# Tuning a nanobody against bifunctional AAC/APH

A tryptophan on a helix, with two methionines nearby, marks one side of this site on bifunctional AAC/APH, an aminoglycoside-modifying enzyme from Bacillota. Every structure and binding outcome here is a computer prediction, with nothing measured in the laboratory.

Target sequence: MSKNICRLDGNQIFLSVLRDDEEAVGLYAKWMSDETTCVFIEHAHSVVDITRMPGWVRDHSVMRMGIVLKETDTLIGYCHIDHRTEDMSAWLSINIGEKSVRGKGIGTEVVQILLRYCFMALGVYSVHLDVLETNTPAIKCYEKAGFRISGRYRGHCYYMRNHYDWLHMDILYEEYRQPLEP

Starting nanobody: QVQLVESGGGSVQAGGSLRLSCAASGRTDGLGLMAWFRQAPGKERENVAVIGVGFDGTYYAESVKGRFTISRDNAKNTVYLQMNSLKPEDTAVYYCAASYSFSGPPRAPYRYRYWGQGTQVTVSS

Structure prediction before any mutation:
Amino acid sequence: MSKNICRLDGNQIFLSVLRDDEEAVGLYAKWMSDETTCVFIEHAHSVVDITRMPGWVRDHSVMRMGIVLKETDTLIGYCHIDHRTEDMSAWLSINIGEKSVRGKGIGTEVVQILLRYCFMALGVYSVHLDVLETNTPAIKCYEKAGFRISGRYRGHCYYMRNHYDWLHMDILYEEYRQPLEP
Amino acid sequence: QVQLVESGGGSVQAGGSLRLSCAASGRTDGLGLMAWFRQAPGKERENVAVIGVGFDGTYYAESVKGRFTISRDNAKNTVYLQMNSLKPEDTAVYYCAASYSFSGPPRAPYRYRYWGQGTQVTVSS
């Protein structure tokens, strides 16, 4: 029996109930610690406190899920939806931690599953995310899904003696609806 | 859900010190960041300092670097801001903020879902 329980189904992948076993927690910490995805302000040397990971897994303030590759039934990343009812928005975070599966349309599928859920199930007005300006593959993935750059935090990332910008990207429900095609 | 309560504000003369406290309660497991922001009359809310809850790491606004120190007491789920060598331009309402997210711009106010009510700091010359 698979340890990965489907929560939101897709084609190549599904988004799963977040696992809390030792193997899964180790993978989350590994992916969270990767220099290209773990940017805590100006210190790229920040270290995940592994003893706090069970609390992170049990955090029910966001809808947090695993990303599972169907072909191998393997956990390859995690994501979350932060639903903000104050302004009917949703904020996404996506980390496809396994680098060997990148470039195969998986990121696009994750985004499409999340957008469909946010707009059609949660009924939000807009969906938002933040991405570093140097993460060109992710930016292209989000643009392909209909996101647009709508903001920039200049120099809010300092890494290897350089400053980089955080980009804010979003998509409105009216923009999502227009290309409703089978 | 997280509740944040600030304390320790007050009036002090230039060159003095104050220590602000922010006690977090509720579902504090899994918090990623906590931060201090401030807002002076007629100005936008600005980040003062950030501390990682799930990692080691601190950040300070340039205007307070070397004078302010952010710290955390893990046992009490309390974050502190030690403010030394205070200047009149540090006069503001100081807010504690918290976020479960580990990604995004850590100094941006919109990143923080939870905010305290604020505590007034007044520095006279």
């Amino acid at each position: 029996m698979s340890k990965n329980i489907c929560r939101l189904d897709g084609n190549q992948i599904f988004l799963s109930v977040l696992r809390d076993d030792e193997e899964a927690v180790g993978l989350y910490a590994k992916w969270m610690s990767d220099e290209t995805t773990c940017v805590f302000i100006e210190h790229a040397h920040s270290v995940v406190d592994i003893t706090r990971m069970p609390g992170w897994v049990r955090d029910h303030s966001v809808m947090r899920m695993g990303i599972v590759l169907k072909e191998t039934d393997t956990l390859i990343g995690y994501c979350h939806i932060d639903h903000r009812t104050e302004d009917m928005s949703a904020w996404l975070s996506i980390n496809i931690g396994e680098k060997s599966v990148r470039g195969k349309g998986i990121g696009t599928e994750v985004v499409q599953i999340l957008l469909r859920y946010c707009f059609m199930a949660l009924g939000v007005y807009s969906v938002h995310l933040d991405v570093l300006e140097t993460n060109t593959p992710a930016i292209k993935c989000y643009e392909k899904a209909g996101f647009r750059i709508s903001g920039r935090y200049r120099g809010h990332c300092y890494y290897m003696r350089n400053h980089y910008d955080w980009l804010h990207m979003d998509i409105l429900y009216e923009e999502y609806r227009q290309p409703l095609e089978p | 859900q997280v509740q944040l309560v600030e304390s320790g504000g007050g009036s002090v003369q230039a060159g003095g010190s104050l220590r602000l406290s922010c006690a977090a309660s509720g579902r504090t497991d899994g918090l990623g960041l906590m931060a201090w922001f401030r807002q002076a009359p007629g100005k936008e809310r600005e980040n003062v300092a950030v501390i990682g809850v799930g990692f080691d790491g601190t950040y300070y606004a340039e205007s307070v670097k070397g004078r302010f120190t952010i710290s955390r007491d893990n046992a009490k789920n309390t974050v502190y801001l030690q403010m030394n060598s205070l200047k009149p331009e540090d006069t503001a309402v100081y807010y504690c903020a918290a976020s479960y997210s580990f990604s995004g711009p850590p100094r941006a106010p919109y990143r923080y879902r939870y905010w305290g009510q604020g505590t007034q700091v007044t520095v006279s010359s």

Numbering runs sequentially along each chain, without an antibody scheme. Initially, the nanobody's F102 rests on that tryptophan, target W56, and on target M32. Its P105 and Y110 lie against target D130 and Y153, while its R113 forms salt bridges with target D82 and E86.

All substitutions are in the nanobody, and each variant is compared with the parent sequence, the best design so far.

## G54L

What happens when a CDR2 glycine becomes leucine?

Prediction: The variant is predicted to bind more tightly and becomes the parent sequence. Glycine only grazes target V47 and D49. Leucine packs against target M32, R52, M53 and W56, and its backbone hydrogen-bonds to that of target D49. The nanobody's F55 also reaches target M32. Covering this largely hydrophobic patch probably explains the gain.

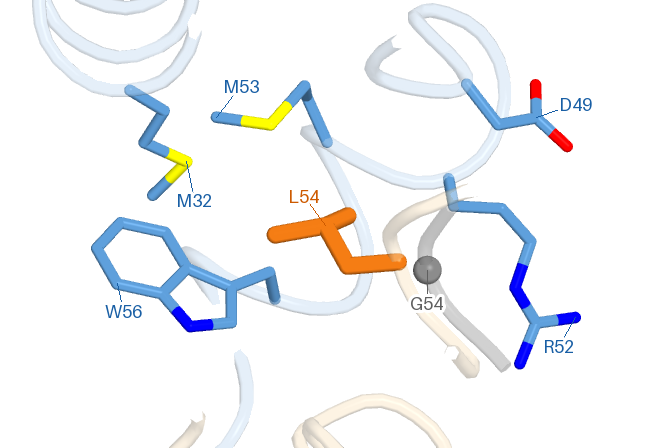
G54L beside target M32, D49, R52, M53 and W56, with the old side chain gray, the new one orange and target residues blue. Here and below, any dashes link polar atoms that lie close in one sampled model; the discussion ignores those that don't recur across predictions.

## G104R

How does arginine fare in place of a CDR3 glycine?

Prediction: Predicted binding is far weaker. Glycine brushes target D130 and W166, whereas with arginine the complex cannot be modelled reliably. A long, charged side chain may fit poorly here, despite the nearby aspartate.

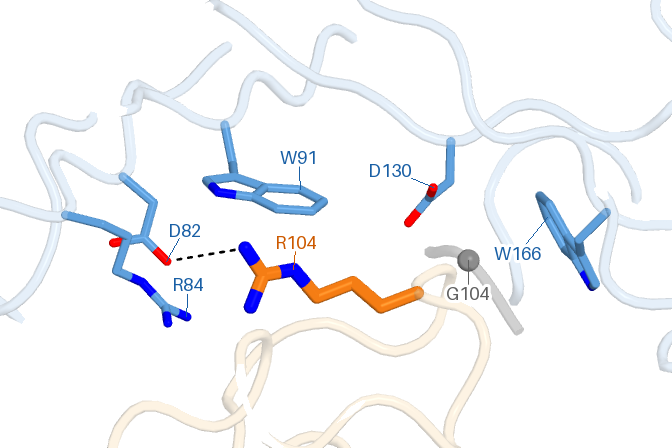
G104R with target D82, R84, W91, D130 and W166.

## D29W and Y110F

What follows from tryptophan in CDR1 and phenylalanine in CDR3?

Prediction: This is expected to be a much weaker binder, and its placement is uncertain. In the parent sequence, D29 rests on target G55, and Y110 packs on target W91, D130 and Y153, hydrogen-bonding to D130. Phenylalanine lacks the hydroxyl for that bond and tryptophan adds bulk, but their effects cannot be separated.

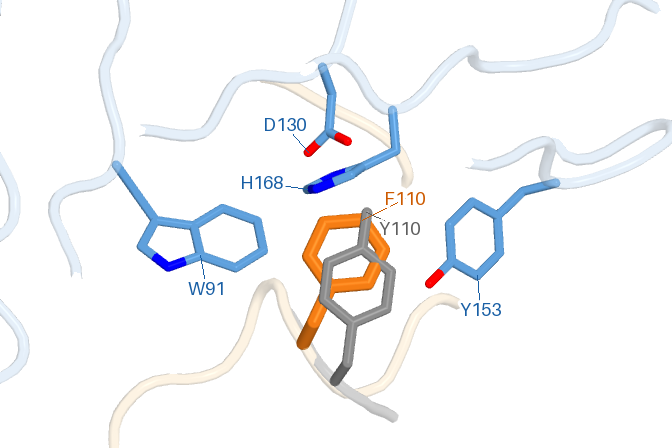
Y110F with target W91, D130, Y153 and H168.

## R27Y and P105I

How do tyrosine in CDR1 and isoleucine in CDR3 compare with the parent sequence?

Prediction: The pair brings a large predicted loss. R27 skims target D59, H60 and S61, while tyrosine finds no lasting contact. Isoleucine keeps proline's packing on target D130, Y153 and W166 but misses H156, and the nanobody's D29 leaves target G55. Losing proline's rigidity may contribute.

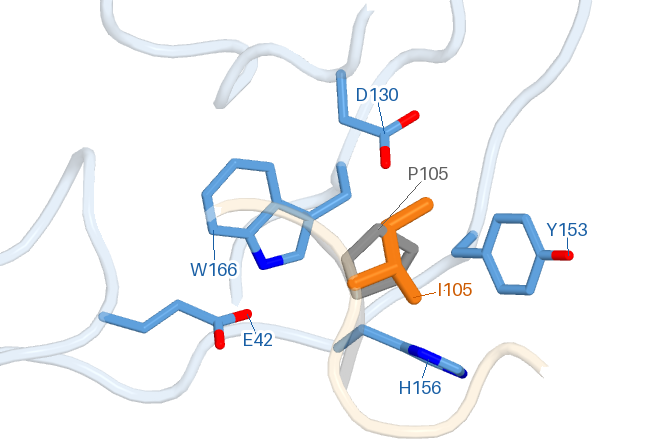
P105I with target E42, D130, Y153, H156 and W166.

## G30L and P105Y

What about leucine in CDR1, with tyrosine replacing the CDR3 proline?

Prediction: The variant is predicted to bind worse. Tyrosine retains proline's partners and adds hydrogen bonds to target D130 and H156. Leucine packs on target G55, R58 and D59 but loses glycine's backbone hydrogen bonds to target D59 and R64. The nanobody's D56 also loses its backbone bond to target V47. The losses may outweigh the additions.

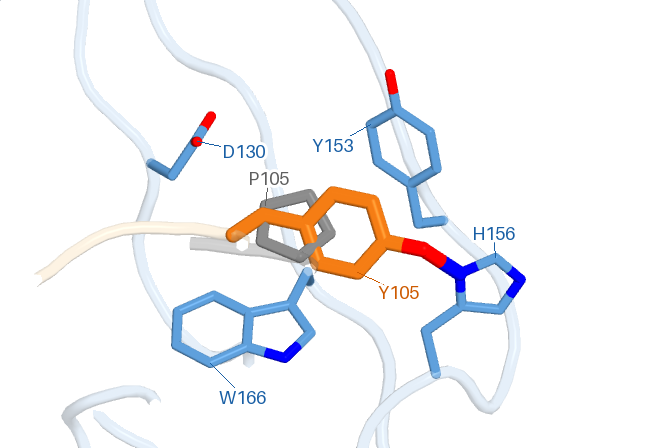
P105Y with target D130, Y153, H156 and W166.

## G30P and T58S

What comes of proline in CDR1 and serine in CDR2?

Prediction: Weaker binding is predicted. Neither residue at position 58 steadily touches the target. Proline rests on target R52 and G55, without glycine's bonds to target D59 and R64. Its restricted backbone makes it the likelier cause.

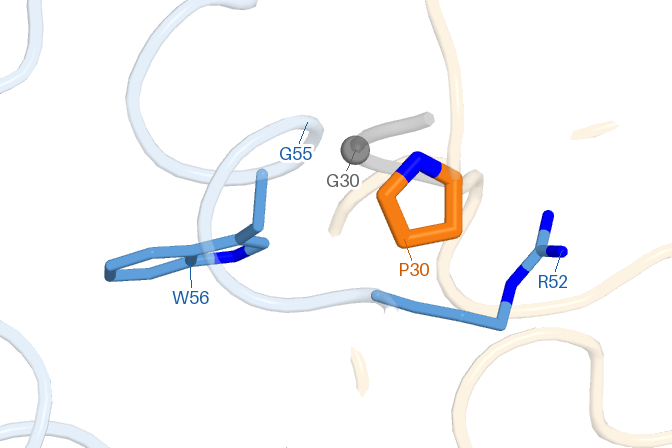
G30P with target R52, G55 and W56, the old binder laid onto the new pose.

## S103G

Does removing a CDR3 serine's side chain matter?

Prediction: Predicted binding hardly changes, and the parent sequence stays. Serine only grazes target F40, S93, D130 and W166, and glycine still brushes the last two, so there seems little to lose.

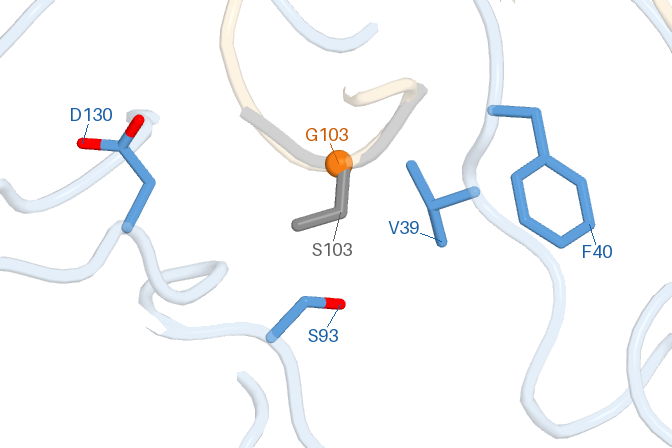
S103G with target V39, F40, S93 and D130.

## D29N and A108P

What if CDR1 loses a charge and CDR3 acquires a proline?

Prediction: The variant is expected to bind about as well and is not kept. Asparagine rests on target G55 as aspartate does, suggesting the charge is dispensable. Proline extends alanine's packing on target Y153 to H156 without evident benefit.

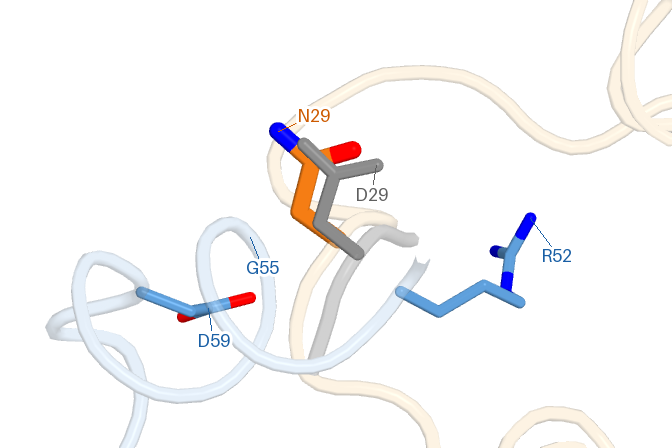
D29N with target R52, G55 and D59.

## G30K

How does lysine alone fare at this CDR1 position?

Prediction: It is predicted to bind far more weakly, with no dependable model of the complex. Glycine's backbone bonds to target D59 and R64 may need a close approach or a shape that side chains hinder, which would also fit the leucine and proline variants.

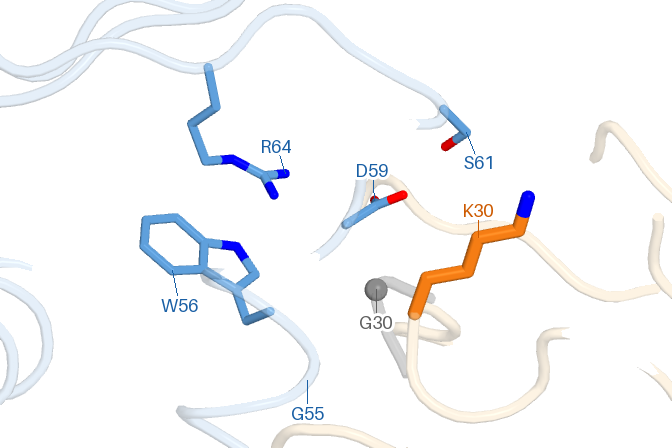
G30K with target G55, W56, D59, S61 and R64.

## S101N

What does a larger polar residue do in CDR3?

Prediction: There is no clear predicted gain or loss, so the parent sequence stands. Serine brushes target H80, and asparagine brushes target H80 and S93, neither making firm contact.

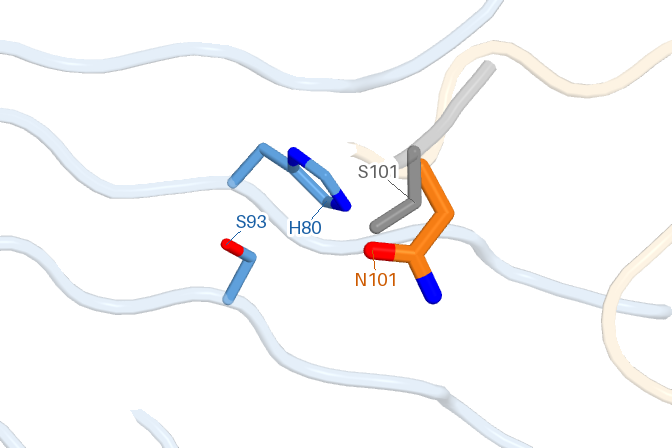
S101N with target H80 and S93.

## D29Y and L54F

What is the effect of aromatic rings in CDR1 and CDR2?

Prediction: Predicted binding is similar, and neither substitution is kept. Tyrosine stays on target G55. Phenylalanine reproduces leucine's packing on target M32, R52, M53 and W56 and its backbone bond to D49, so this patch seems to accept either hydrophobic shape.

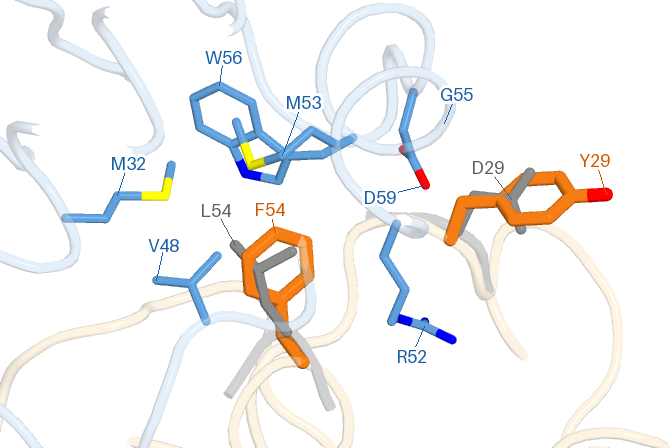
L54F and D29Y with target M32, V48, R52, M53, G55, W56 and D59.

## S103F and R107K

How does CDR3 respond to phenylalanine and lysine together?

Prediction: The variant is expected to be a stronger binder, and both substitutions carry forward. Phenylalanine packs on target T37 and S93, where serine makes only glancing contacts. Lysine loosens arginine's packing on target H156. The nanobody's S101 gains a hydrogen bond to target S93. The ring filling spare room is a plausible cause, though untested alone.

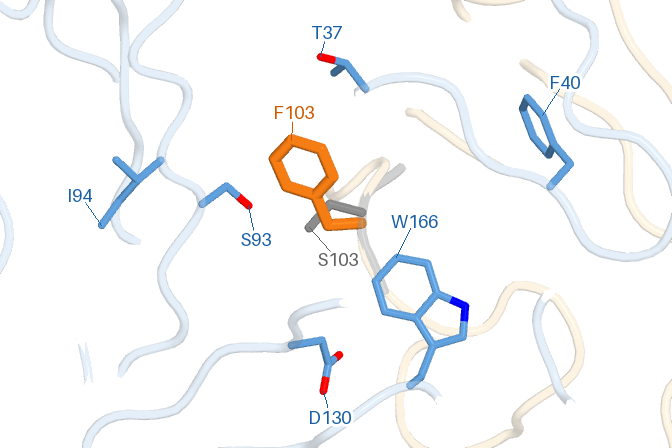
S103F with target T37, F40, S93, I94, D130 and W166.

## L54G and D56G

What happens with two glycines in CDR2?

Prediction: The variant is predicted to bind much worse. Position 54 gives up its packing on target M32, R52, M53 and W56 and its backbone bond to D49. Position 56 loses its backbone bond to target V47. This agrees with leucine's earlier predicted gain, though extra loop flexibility may also contribute.

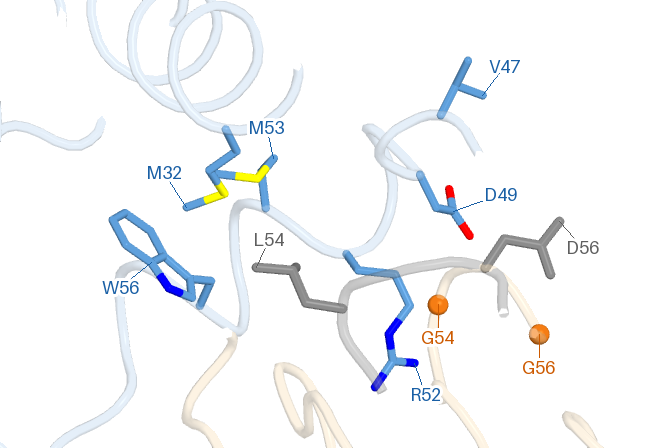
L54G and D56G with target M32, V47, D49, R52, M53 and W56.

## Y110R

What does arginine do in place of this CDR3 tyrosine?

Prediction: Predicted binding is about level, leaving the parent sequence in place. Arginine still packs on target W91 and Y153, and trades the hydrogen bond to target D130 for one to H168. Its flat, polar tip may stand in for tyrosine, so the D130 bond appears replaceable.

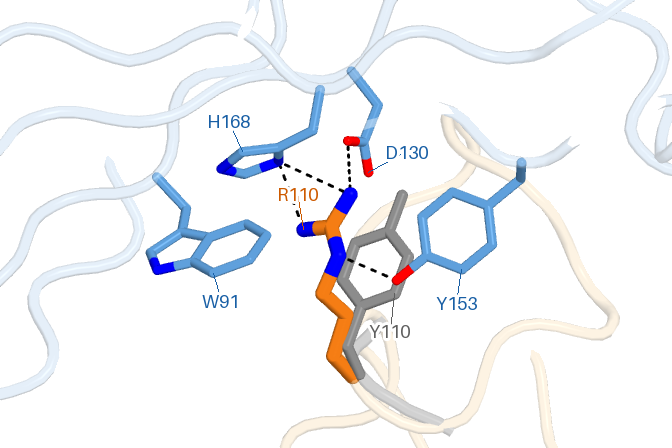
Y110R with target W91, D130, Y153 and H168.

## D29E and G104I

What results from glutamate in CDR1 and isoleucine in CDR3?

Prediction: The variant is expected to bind much as before and is set aside. Glutamate keeps aspartate's packing on target G55 and backbone bond to target D59. Isoleucine, like glycine, only skims target D130 and W166, so having a side chain here is unlikely by itself to explain arginine's predicted loss.

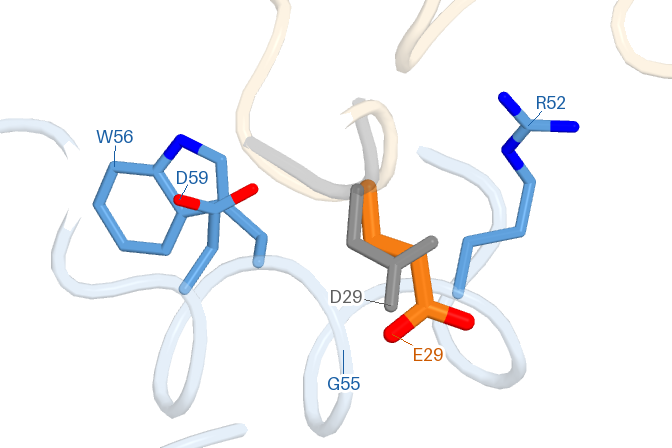
D29E with target R52, G55, W56 and D59.

## V53Q and F102L

How do glutamine in CDR2 and leucine in CDR3 fare?

Prediction: Tighter binding is predicted, and this becomes the parent sequence. Glutamine keeps valine's backbone bond to target R52, and leucine keeps phenylalanine's packing on target M32 and W56. In the nanobody framework, R72 gains a salt bridge to target D49 and N74 a hydrogen bond to target R52. A subtle repositioning may be responsible, but neither substitution can be singled out.

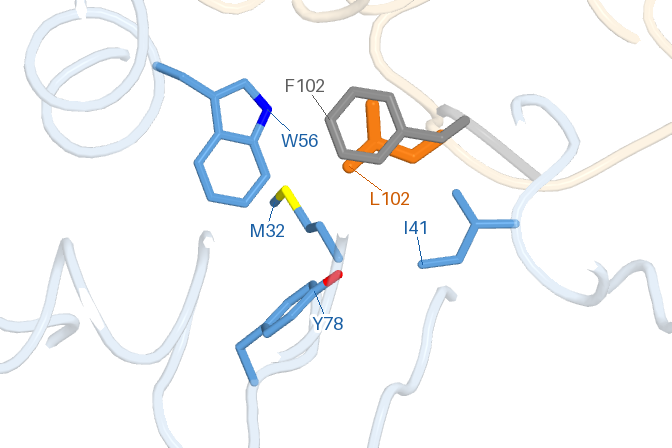
F102L with target M32, I41, W56 and Y78.

## L33F and Y100N

What comes of phenylalanine in CDR1 and asparagine in CDR3?

Prediction: The result is a predicted loss. Position 33 has no steady target contact either way. Asparagine keeps tyrosine's packing on target V62 but loses its packing and hydrogen bond with target S61, perhaps through shorter reach. The nanobody's G30 also loses its bond to target D59.

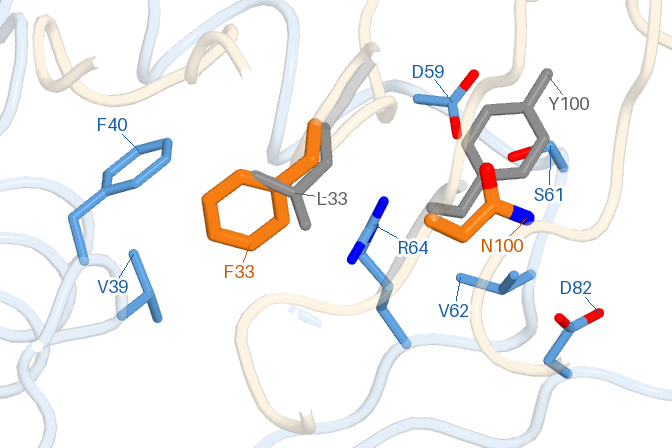
Y100N and L33F with target V39, F40, D59, S61, V62, R64 and D82.

## F55P

What if proline replaces the CDR2 phenylalanine?

Prediction: Predicted binding is much weaker. Phenylalanine packs on target M32, H43, S46 and V48, while proline makes no sustained contact. The nanobody's G30 also loses its bonds to target D59 and R64, suggesting that the disturbance spreads beyond CDR2.

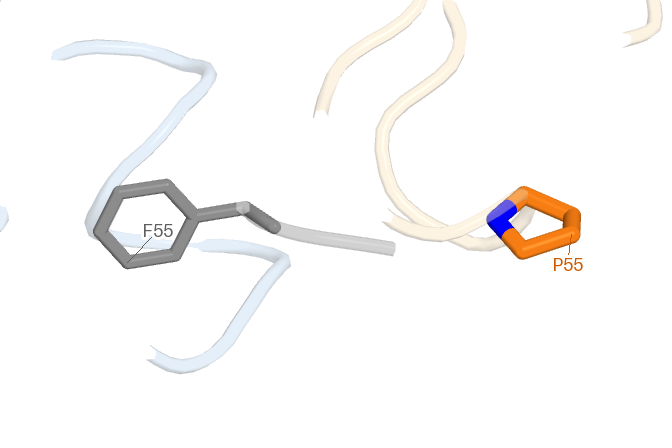
F55P, with the old binder laid onto the new pose and no target residue close enough to draw.

## What this target wants

The best design carries V53Q, G54L, F102L, S103F and R107K. It is predicted to bind far better than the starting nanobody, and its interface is modelled with confidence.

Final nanobody: QVQLVESGGGSVQAGGSLRLSCAASGRTDGLGLMAWFRQAPGKERENVAVIGQLFDGTYYAESVKGRFTISRDNAKNTVYLQMNSLKPEDTAVYYCAASYSLFGPPKAPYRYRYWGQGTQVTVSS

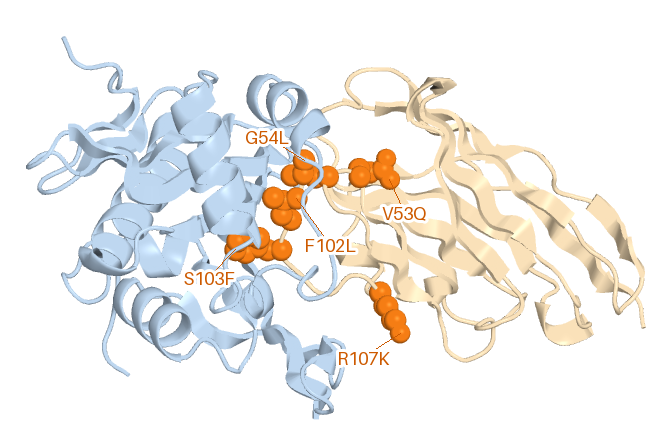
The final complex, with the target pale blue, the binder pale orange and side chains that differ from the start as orange spheres.

The predictions favor hydrophobic side chains around target M32 and W56: leucine or phenylalanine at nanobody position 54, phenylalanine at 55 and leucine at 102. Nanobody F103, finally resting on target I41, S93 and I94, also belongs to the favored set.

They favor keeping nanobody G30 for its backbone bonds to target D59 and R64, and tyrosine at 100 against target S61 and V62. Against target Y153 and its neighbors, proline suits position 105 and tyrosine or arginine suits 110, although the evidence for 100 and 105 comes from paired substitutions. The salt bridges from nanobody R113 to target D82 and E86 persist but are never tested directly.

The predictions disfavor replacing the nanobody's G30, stripping CDR2 to glycines, and placing proline at 55 or arginine at 104.